The starting design was a nanobody set against an archaeal RNHCP domain-containing protein.

Target: MSEDEPVPYEVESRVSPPPAHCPHCNSLLPDDLGILECVTCSAQVKVEHFPTREAWMKEKVTCPSCNHVLVAGVDTRPADIRCSKCKHEFTLSKKIIKVEIECPACDRSLRITQRPGERKLRCPACMEIFKISF

Starting nanobody: QVQLVESGGGLVQAGGTLKLSCAASGSISRINYMAWYRQAPGKQRELVASIWFDGTTKYADSVKGRFTISKDNAENTLYLRMNSLKPEDTAVYYCKALITTRGRARVYWGQGTQVTVSS

Computed backbone of the complex, before any changes:
């Protein structure tokens, strides 16, 4: 075992709410629950999904330090977790969602992180620079 | 569910003018990019003109100065005004768009509209 090996302070949750869209401008809302602000038009939107809150509360997480399996016990993400066995503290972060998009120049599919707002991208196949907004 | 529908094609004499339209419909979050392509018989499809959400445009050398691309964001409609038409502009004109729906961005094509320029 290595005494110098870093211990992760962040573990990705396996659960996210269904995607939600602003009722005013149809843009993707933040990947969260509660009262959210639309990135595009600043509208305040209440988003709730109780099955997600239950799944977050009950989510089993492996401690990155000692491999003890914990139940998160918190219905929000990100959540601060302290391992009951080894006392290592880490963040249970939001799930990273990847989606496929298509390059407008060469039509090739790219797999990128889905998040609200505008993205500037370079197609790795044809090098075209383009913008998309979710 | 997203559809692009072209209109405005037809038969015109050389030197004439046409205006093509492409209307986008469906559950659209944003139209990131729209373009006109054309394909003449026996030739590869080629870019004619494109316009980005921010208004940036690009034209093929063969149409520069004669064709103007524009859009109406409120109507989700793309236009191509074609002046000083030549017989070599004869082709099927296709609308292409990169459209965001429900967090995905995909390319859509219209069915095409025929433009025929007689000498």
């Amino acid at each position: 075992m290595s005494e110098d090996e870093p211990v992760p302070y962040e573990v990705e949750s396996r659960v996210s709410p269904p995607p939600a869209h602003c009722p005013h401008c149809n843009s993707l809302l933040p990947d969260d629950l509660g009262i959210l602000e639309c990135v595009t038009c600043s509208a305040q939107v209440k988003v709730e999904h109780f099955p997600t809150r239950e799944a977050w509360m009950k989510e089993k997480v492996t401690c990155p330090s000692c491999n003890h399996v914990l139940v998160a016990g918190v219905d929000t993400r990100p959540a601060d977790i302290r391992c009951s066995k080894c006392k290592h503290e880490f963040t249970l972060s939001k799930k990273i969602i990847k989606v496929e998009i298509e390059c407008p120049a060469c039509d090739r599919s790219l797999r990128i992180t889905q998040r609200p707002g505008e993205r500037k991208l370079r197609c790795p196949a044809c090098m075209e620079i383009f913008k998309i907004s979710f | 569910q997203v559809q692009l529908v072209e209109s405005g094609g037809g038969l015109v004499q050389a030197g004439g003018t046409l205006k093509l339209s492409c209307a986008a419909s469906g559950s659209i979050s944003r139209i990131n990019y729209m373009a006109w392509y054309r394909q003449a018989p026996g030739k590869q499809r080629e870019l004619v003109a494109s316009i980005w959400f921010d208004g940036t445009t690009k034209y093929a050398d063969s149409v520069k100065g004669r064709f103007t691309i524009s859009k109406d964001n409120a109507e989700n409609t793309l236009y191509l005004r074609m002046n000083s038409l030549k017989p070599e502009d004869t082709a099927v004109y296709y609308c292409k768009a990169l459209i965001t729906t429900r967090g995905r961005a995909r390319v859509y094509w219209g069915q095409g509209t025929q433009v025929t320029v007689s000498s």

Residues are numbered sequentially along each chain, not by an antibody scheme. All structures and outcomes here came from computation, and none was measured.

The binder's CDR3 ran along the target strand carrying E102, with A105 and V107 hydrogen-bonding to that glutamate through their backbones. Binder Y33, W52, K96 and L98 gathered around target P104, while CDR1 reached target N26 and S133.

## Mutant 1: Y33->F and R102->T

With Y33->F in CDR1 and R102->T in CDR3, predicted binding was essentially unchanged. Phenylalanine rested against target P104 as tyrosine had, suggesting the hydroxyl was dispensable. Threonine gave up arginine's contact with target H21. Neither substitution was kept.

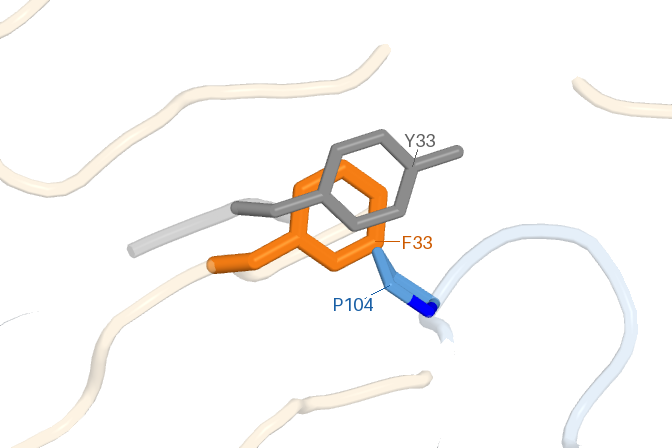
Y33->F beside target P104, with the old side chain gray, the new one orange and target residues blue. Each close-up shows one of several predicted models, with close polar atoms joined by dashes; the text goes by what most predictions agree on, which may be fewer bonds.

## Mutant 2: V107->N

This CDR3 mutant was predicted to bind more tightly and became the working design. Valine had leaned against target E102. Asparagine kept the backbone hydrogen bond to E102 and added bonds to target D107 and the C103 backbone. A neutral amide probably suited this acidic patch because it can donate hydrogen bonds, which valine's side chain cannot.

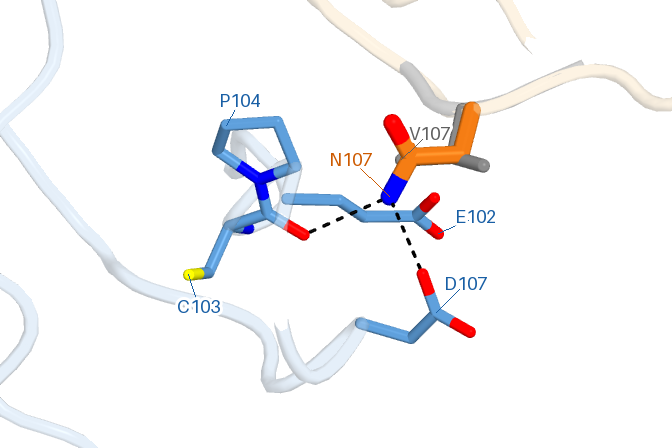
V107->N with target E102, C103, P104 and D107.

## Mutant 3: R106->K and N107->V

Predicted binding weakened with this CDR3 pair, which was dropped. Lysine lay against target E102 just as arginine had. Valine lost the hydrogen bonds to target C103 and D107, the likelier cause given the previous mutant.

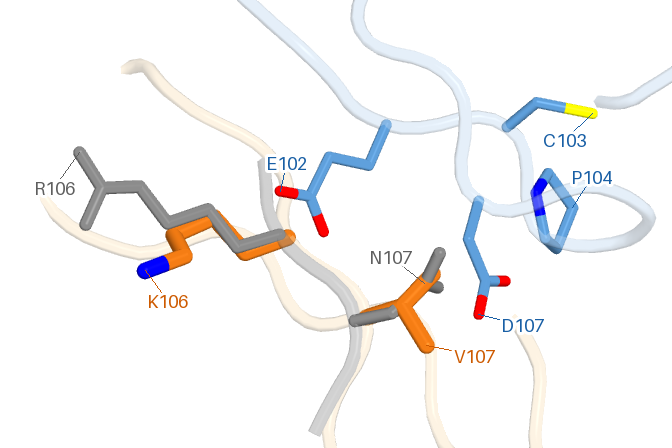
N107->V and R106->K near target E102, C103, P104 and D107.

## Mutant 4: R30->F

The CDR1 substitution R30->F was predicted to bind more weakly and was not kept. Phenylalanine still touched target S133 but could not replace arginine's hydrogen bond to it. New contacts from binder W52 and F53 to target K131 apparently did not compensate.

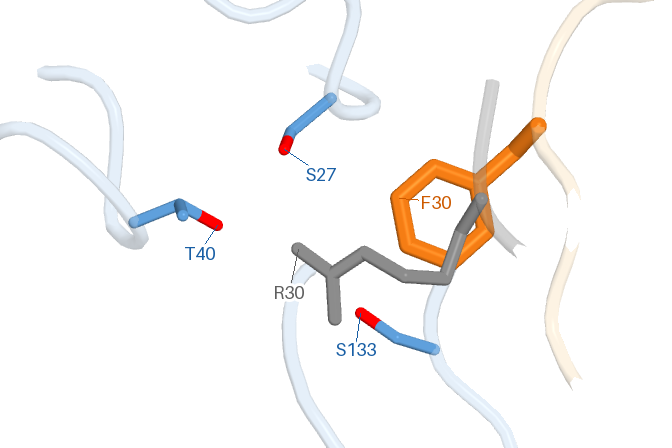
R30->F with target S27, T40 and S133.

## Mutant 5: R106->K and N107->D

These CDR3 substitutions gave weaker predicted binding, so the working design stood. Lysine again preserved the contact with target E102. Aspartate, though shaped like asparagine, lost the bonds to target C103 and D107 and put a negative charge beside target E102 and D107, where repulsion was plausible.

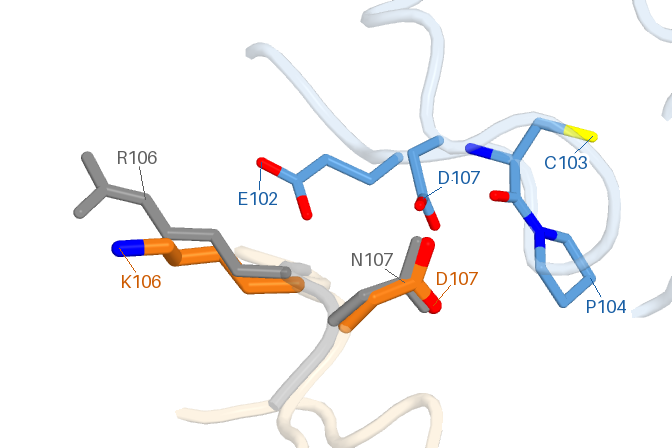
N107->D and R106->K near target E102, C103, P104 and D107.

## Mutant 6: K96->Y and N107->W

With these aromatics in CDR3, the binder was predicted to bind far more weakly, and both were discarded. Binder K96 had formed a salt bridge with target D107 and a hydrogen bond to the P104 backbone, close to N107's bonds. Bulky rings may have disrupted this polar cluster, but the mutant could not be placed reliably.

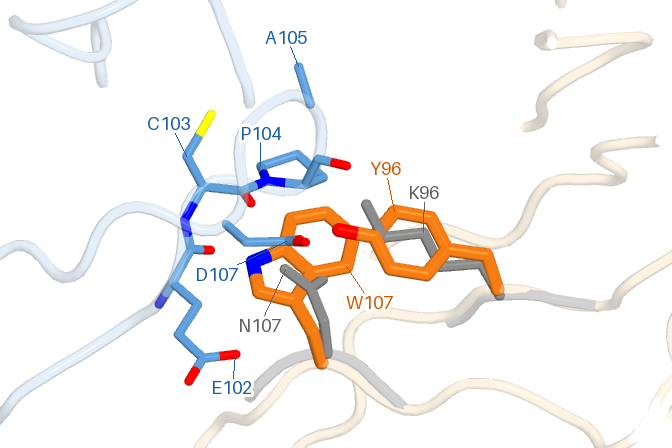
N107->W and K96->Y, laid onto the earlier design's pose, with target E102, C103, P104, A105 and D107.

## Mutant 7: Y33->W and R104->K

Y33->W in CDR1 with R104->K in CDR3 left predicted binding about level, and neither was adopted. Tryptophan covered target P104, so the proline seemed to accept any aromatic ring tried. Lysine, like arginine, only grazed target E100.

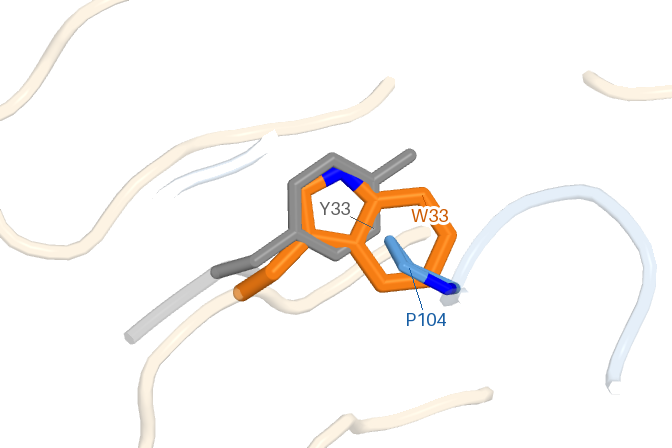
Y33->W beside target P104.

## Mutant 8: S29->I and L98->I

Combining S29->I in CDR1 with L98->I in CDR3 made predicted binding much weaker, and the pair was rejected. Serine had sat lightly near target N26, and leucine against target E102 and P104. Isoleucine branches closer to the backbone and may have fitted poorly at either site, but no dependable pose emerged to show which.

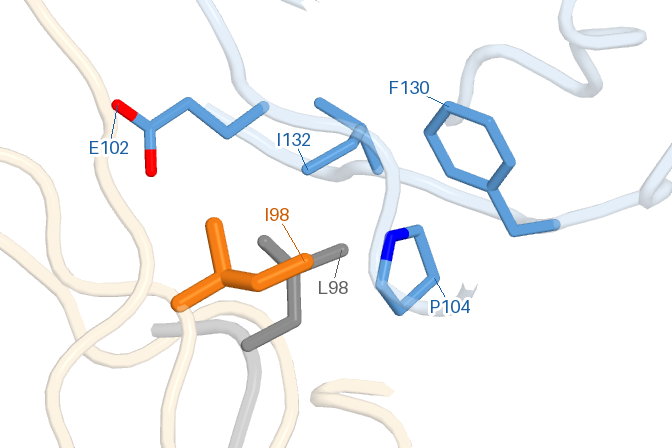
L98->I with target E102, P104, F130 and I132.

## Mutant 9: R30->F and W52->A

Carrying R30->F in CDR1 and W52->A in CDR2, this mutant was predicted to bind more tightly and became the working design. Alanine surrendered tryptophan's contacts with target P104 and F130. Binder F30, without arginine's hydrogen bond, now nestled against target S27 and F134 as well as S133. Since R30->F alone had been unfavorable, removing the tryptophan perhaps let the binder settle so that F30 fitted. W52->A was never tried alone.

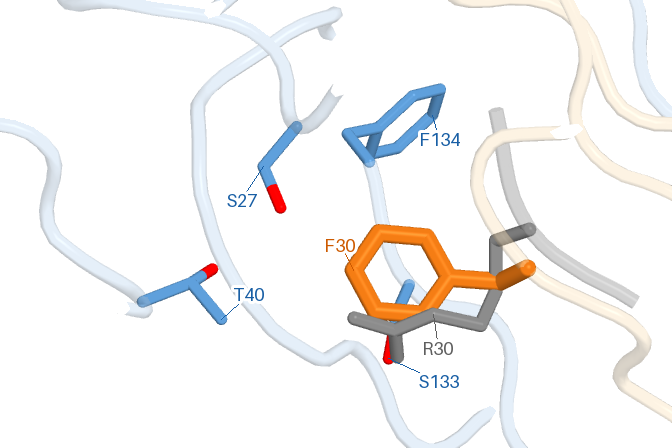
R30->F with target S27, T40, S133 and F134.

## Mutant 10: A52->F

Returning a ring to CDR2 weakened predicted binding, so alanine stayed. Phenylalanine reached target F130 and K131, where alanine had made no lasting contact. However, binder I28 and S29 lost their hydrogen bonds to target N26, and F30 left target S27. Bulk here seemed to pull CDR1 away, consistent with mutant 4.

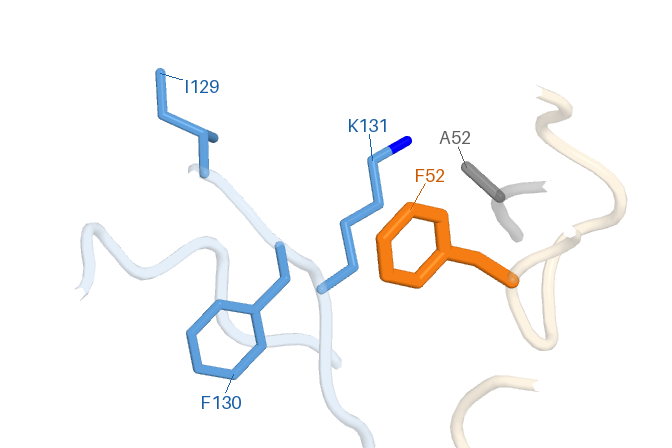
A52->F with target I129, F130 and K131.

## Mutant 11: R102->V and N107->V

Far weaker binding was predicted for this CDR3 pair, which was set aside. Arginine had only brushed target H21 and Q114, while asparagine had bonded to target C103 and D107. Losing the amide probably contributed, but with the pose uncertain, the contacts did not explain the size of the drop.

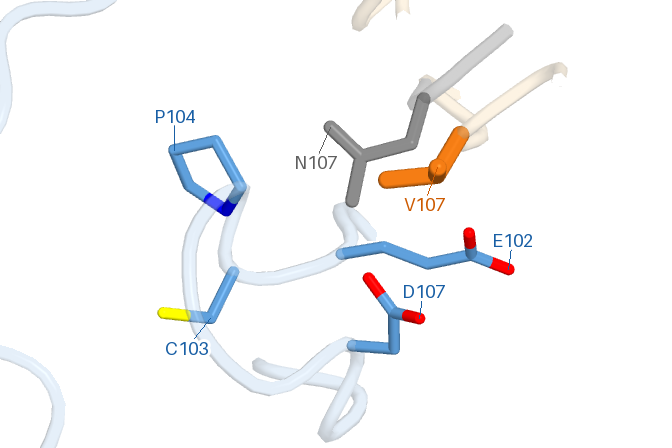
N107->V with target E102, C103, P104 and D107.

## Mutant 12: F53->I

This CDR2 mutant was predicted to bind about as well as the working design and was not kept. Phenylalanine had skimmed target E118, and isoleucine skimmed E118, K131 and S133, suggesting a peripheral position.

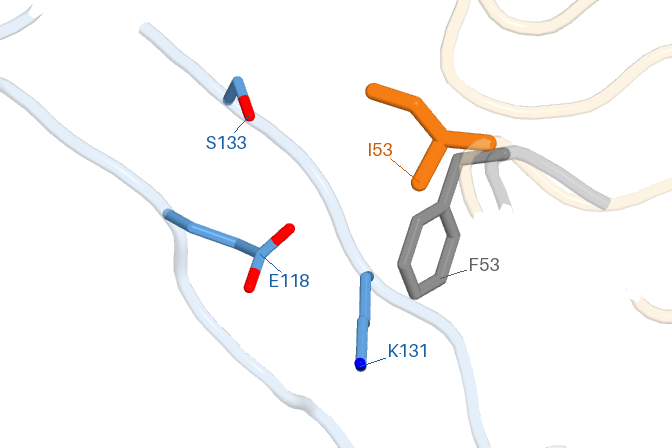
F53->I with target E118, K131 and S133.

## Mutant 13: K96->P and A105->P

Placing these prolines in CDR3 produced much weaker predicted binding, and neither was retained. Binder P96 lost lysine's bonds to target P104 and D107. Binder P105 still touched target I101 and I132 but lost alanine's backbone hydrogen bond with E102, as fits a residue with no backbone NH. CDR1 also released target N26. Either proline could have been responsible.

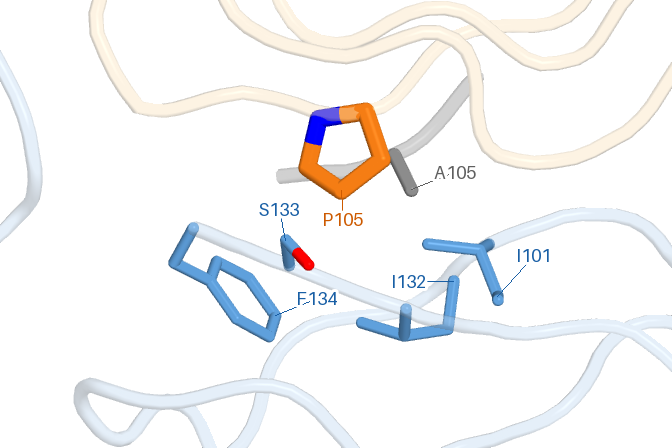
A105->P with target I101, I132, S133 and F134.

## Mutant 14: F30->D

With aspartate in CDR1, the binder was predicted to bind far more weakly, so F30 remained. The ring's contacts with target S27, S133 and F134 vanished, along with CDR1's hydrogen bonds to target N26. A short, charged side chain probably could not fill the space that anchored this loop.

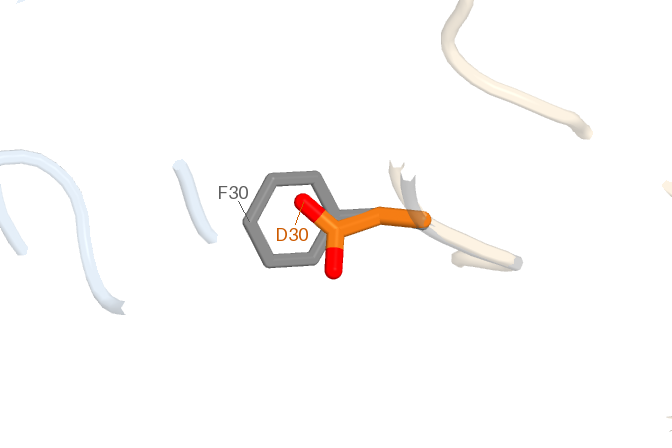
F30->D, with the old binder laid onto the new pose and no target residue close enough to draw.

## Mutant 15: I28->L and R104->T

I28->L in CDR1 with R104->T in CDR3 gave tighter predicted binding, and both were kept. Leucine preserved the backbone hydrogen bond to target N26. Where arginine had hovered at target V99 and E100, threonine hydrogen-bonded to the E100 backbone. That may have secured CDR3 further along the strand, though neither substitution was tested separately.

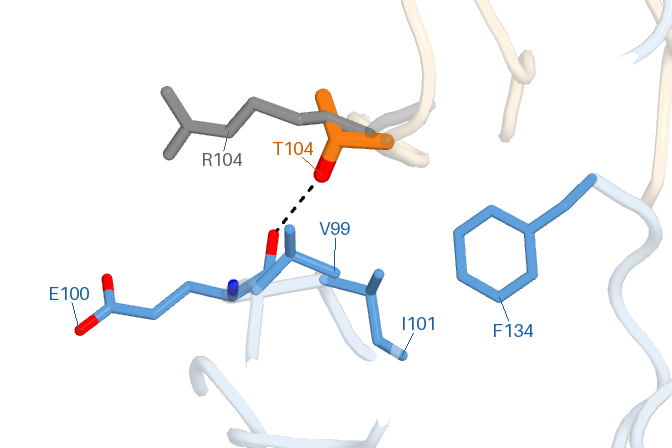
R104->T with target V99, E100, I101 and F134.

## The final design and the target's preferences

The best design carried I28->L, R30->F, W52->A, R104->T and V107->N. It was predicted to bind far more tightly than the start, with a confidently modelled interface.

Final nanobody: QVQLVESGGGLVQAGGTLKLSCAASGSLSFINYMAWYRQAPGKQRELVASIAFDGTTKYADSVKGRFTISKDNAENTLYLRMNSLKPEDTAVYYCKALITTRGTARNYWGQGTQVTVSS

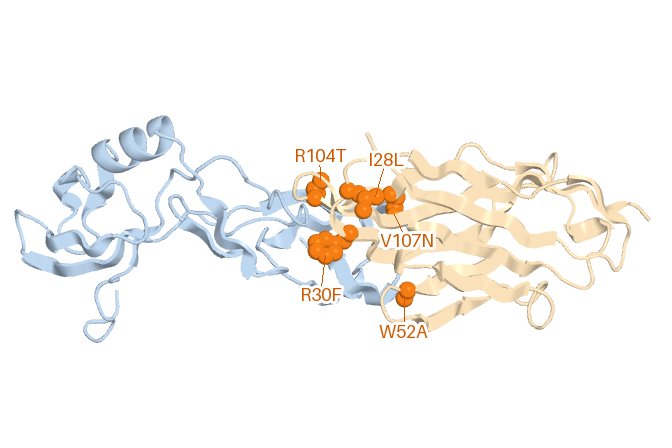
The final complex, with the target pale blue, the binder pale orange and side chains differing from the start as orange spheres.

The predictions favored a CDR3 hydrogen-bonded along target E100 to C103, with a neutral amide at binder 107 and an intact backbone NH at 105. The best design also had threonine at binder 104, lysine at 96 facing target D107, and leucine at 98 against target P104, though none was tested alone. Binder 33 accepted different aromatic rings, and 53 tolerated isoleucine. In CDR1, phenylalanine at 30 was favored when paired with a small residue at 52, with 28 and 29 holding target N26.

The predictions disfavored acidic side chains at binder 30 or 107, valine at 107, and a ring at 52 alongside F30. Aromatics at 96 and 107, prolines at 96 and 105, and isoleucines at 29 and 98 were all strongly disfavored as pairs.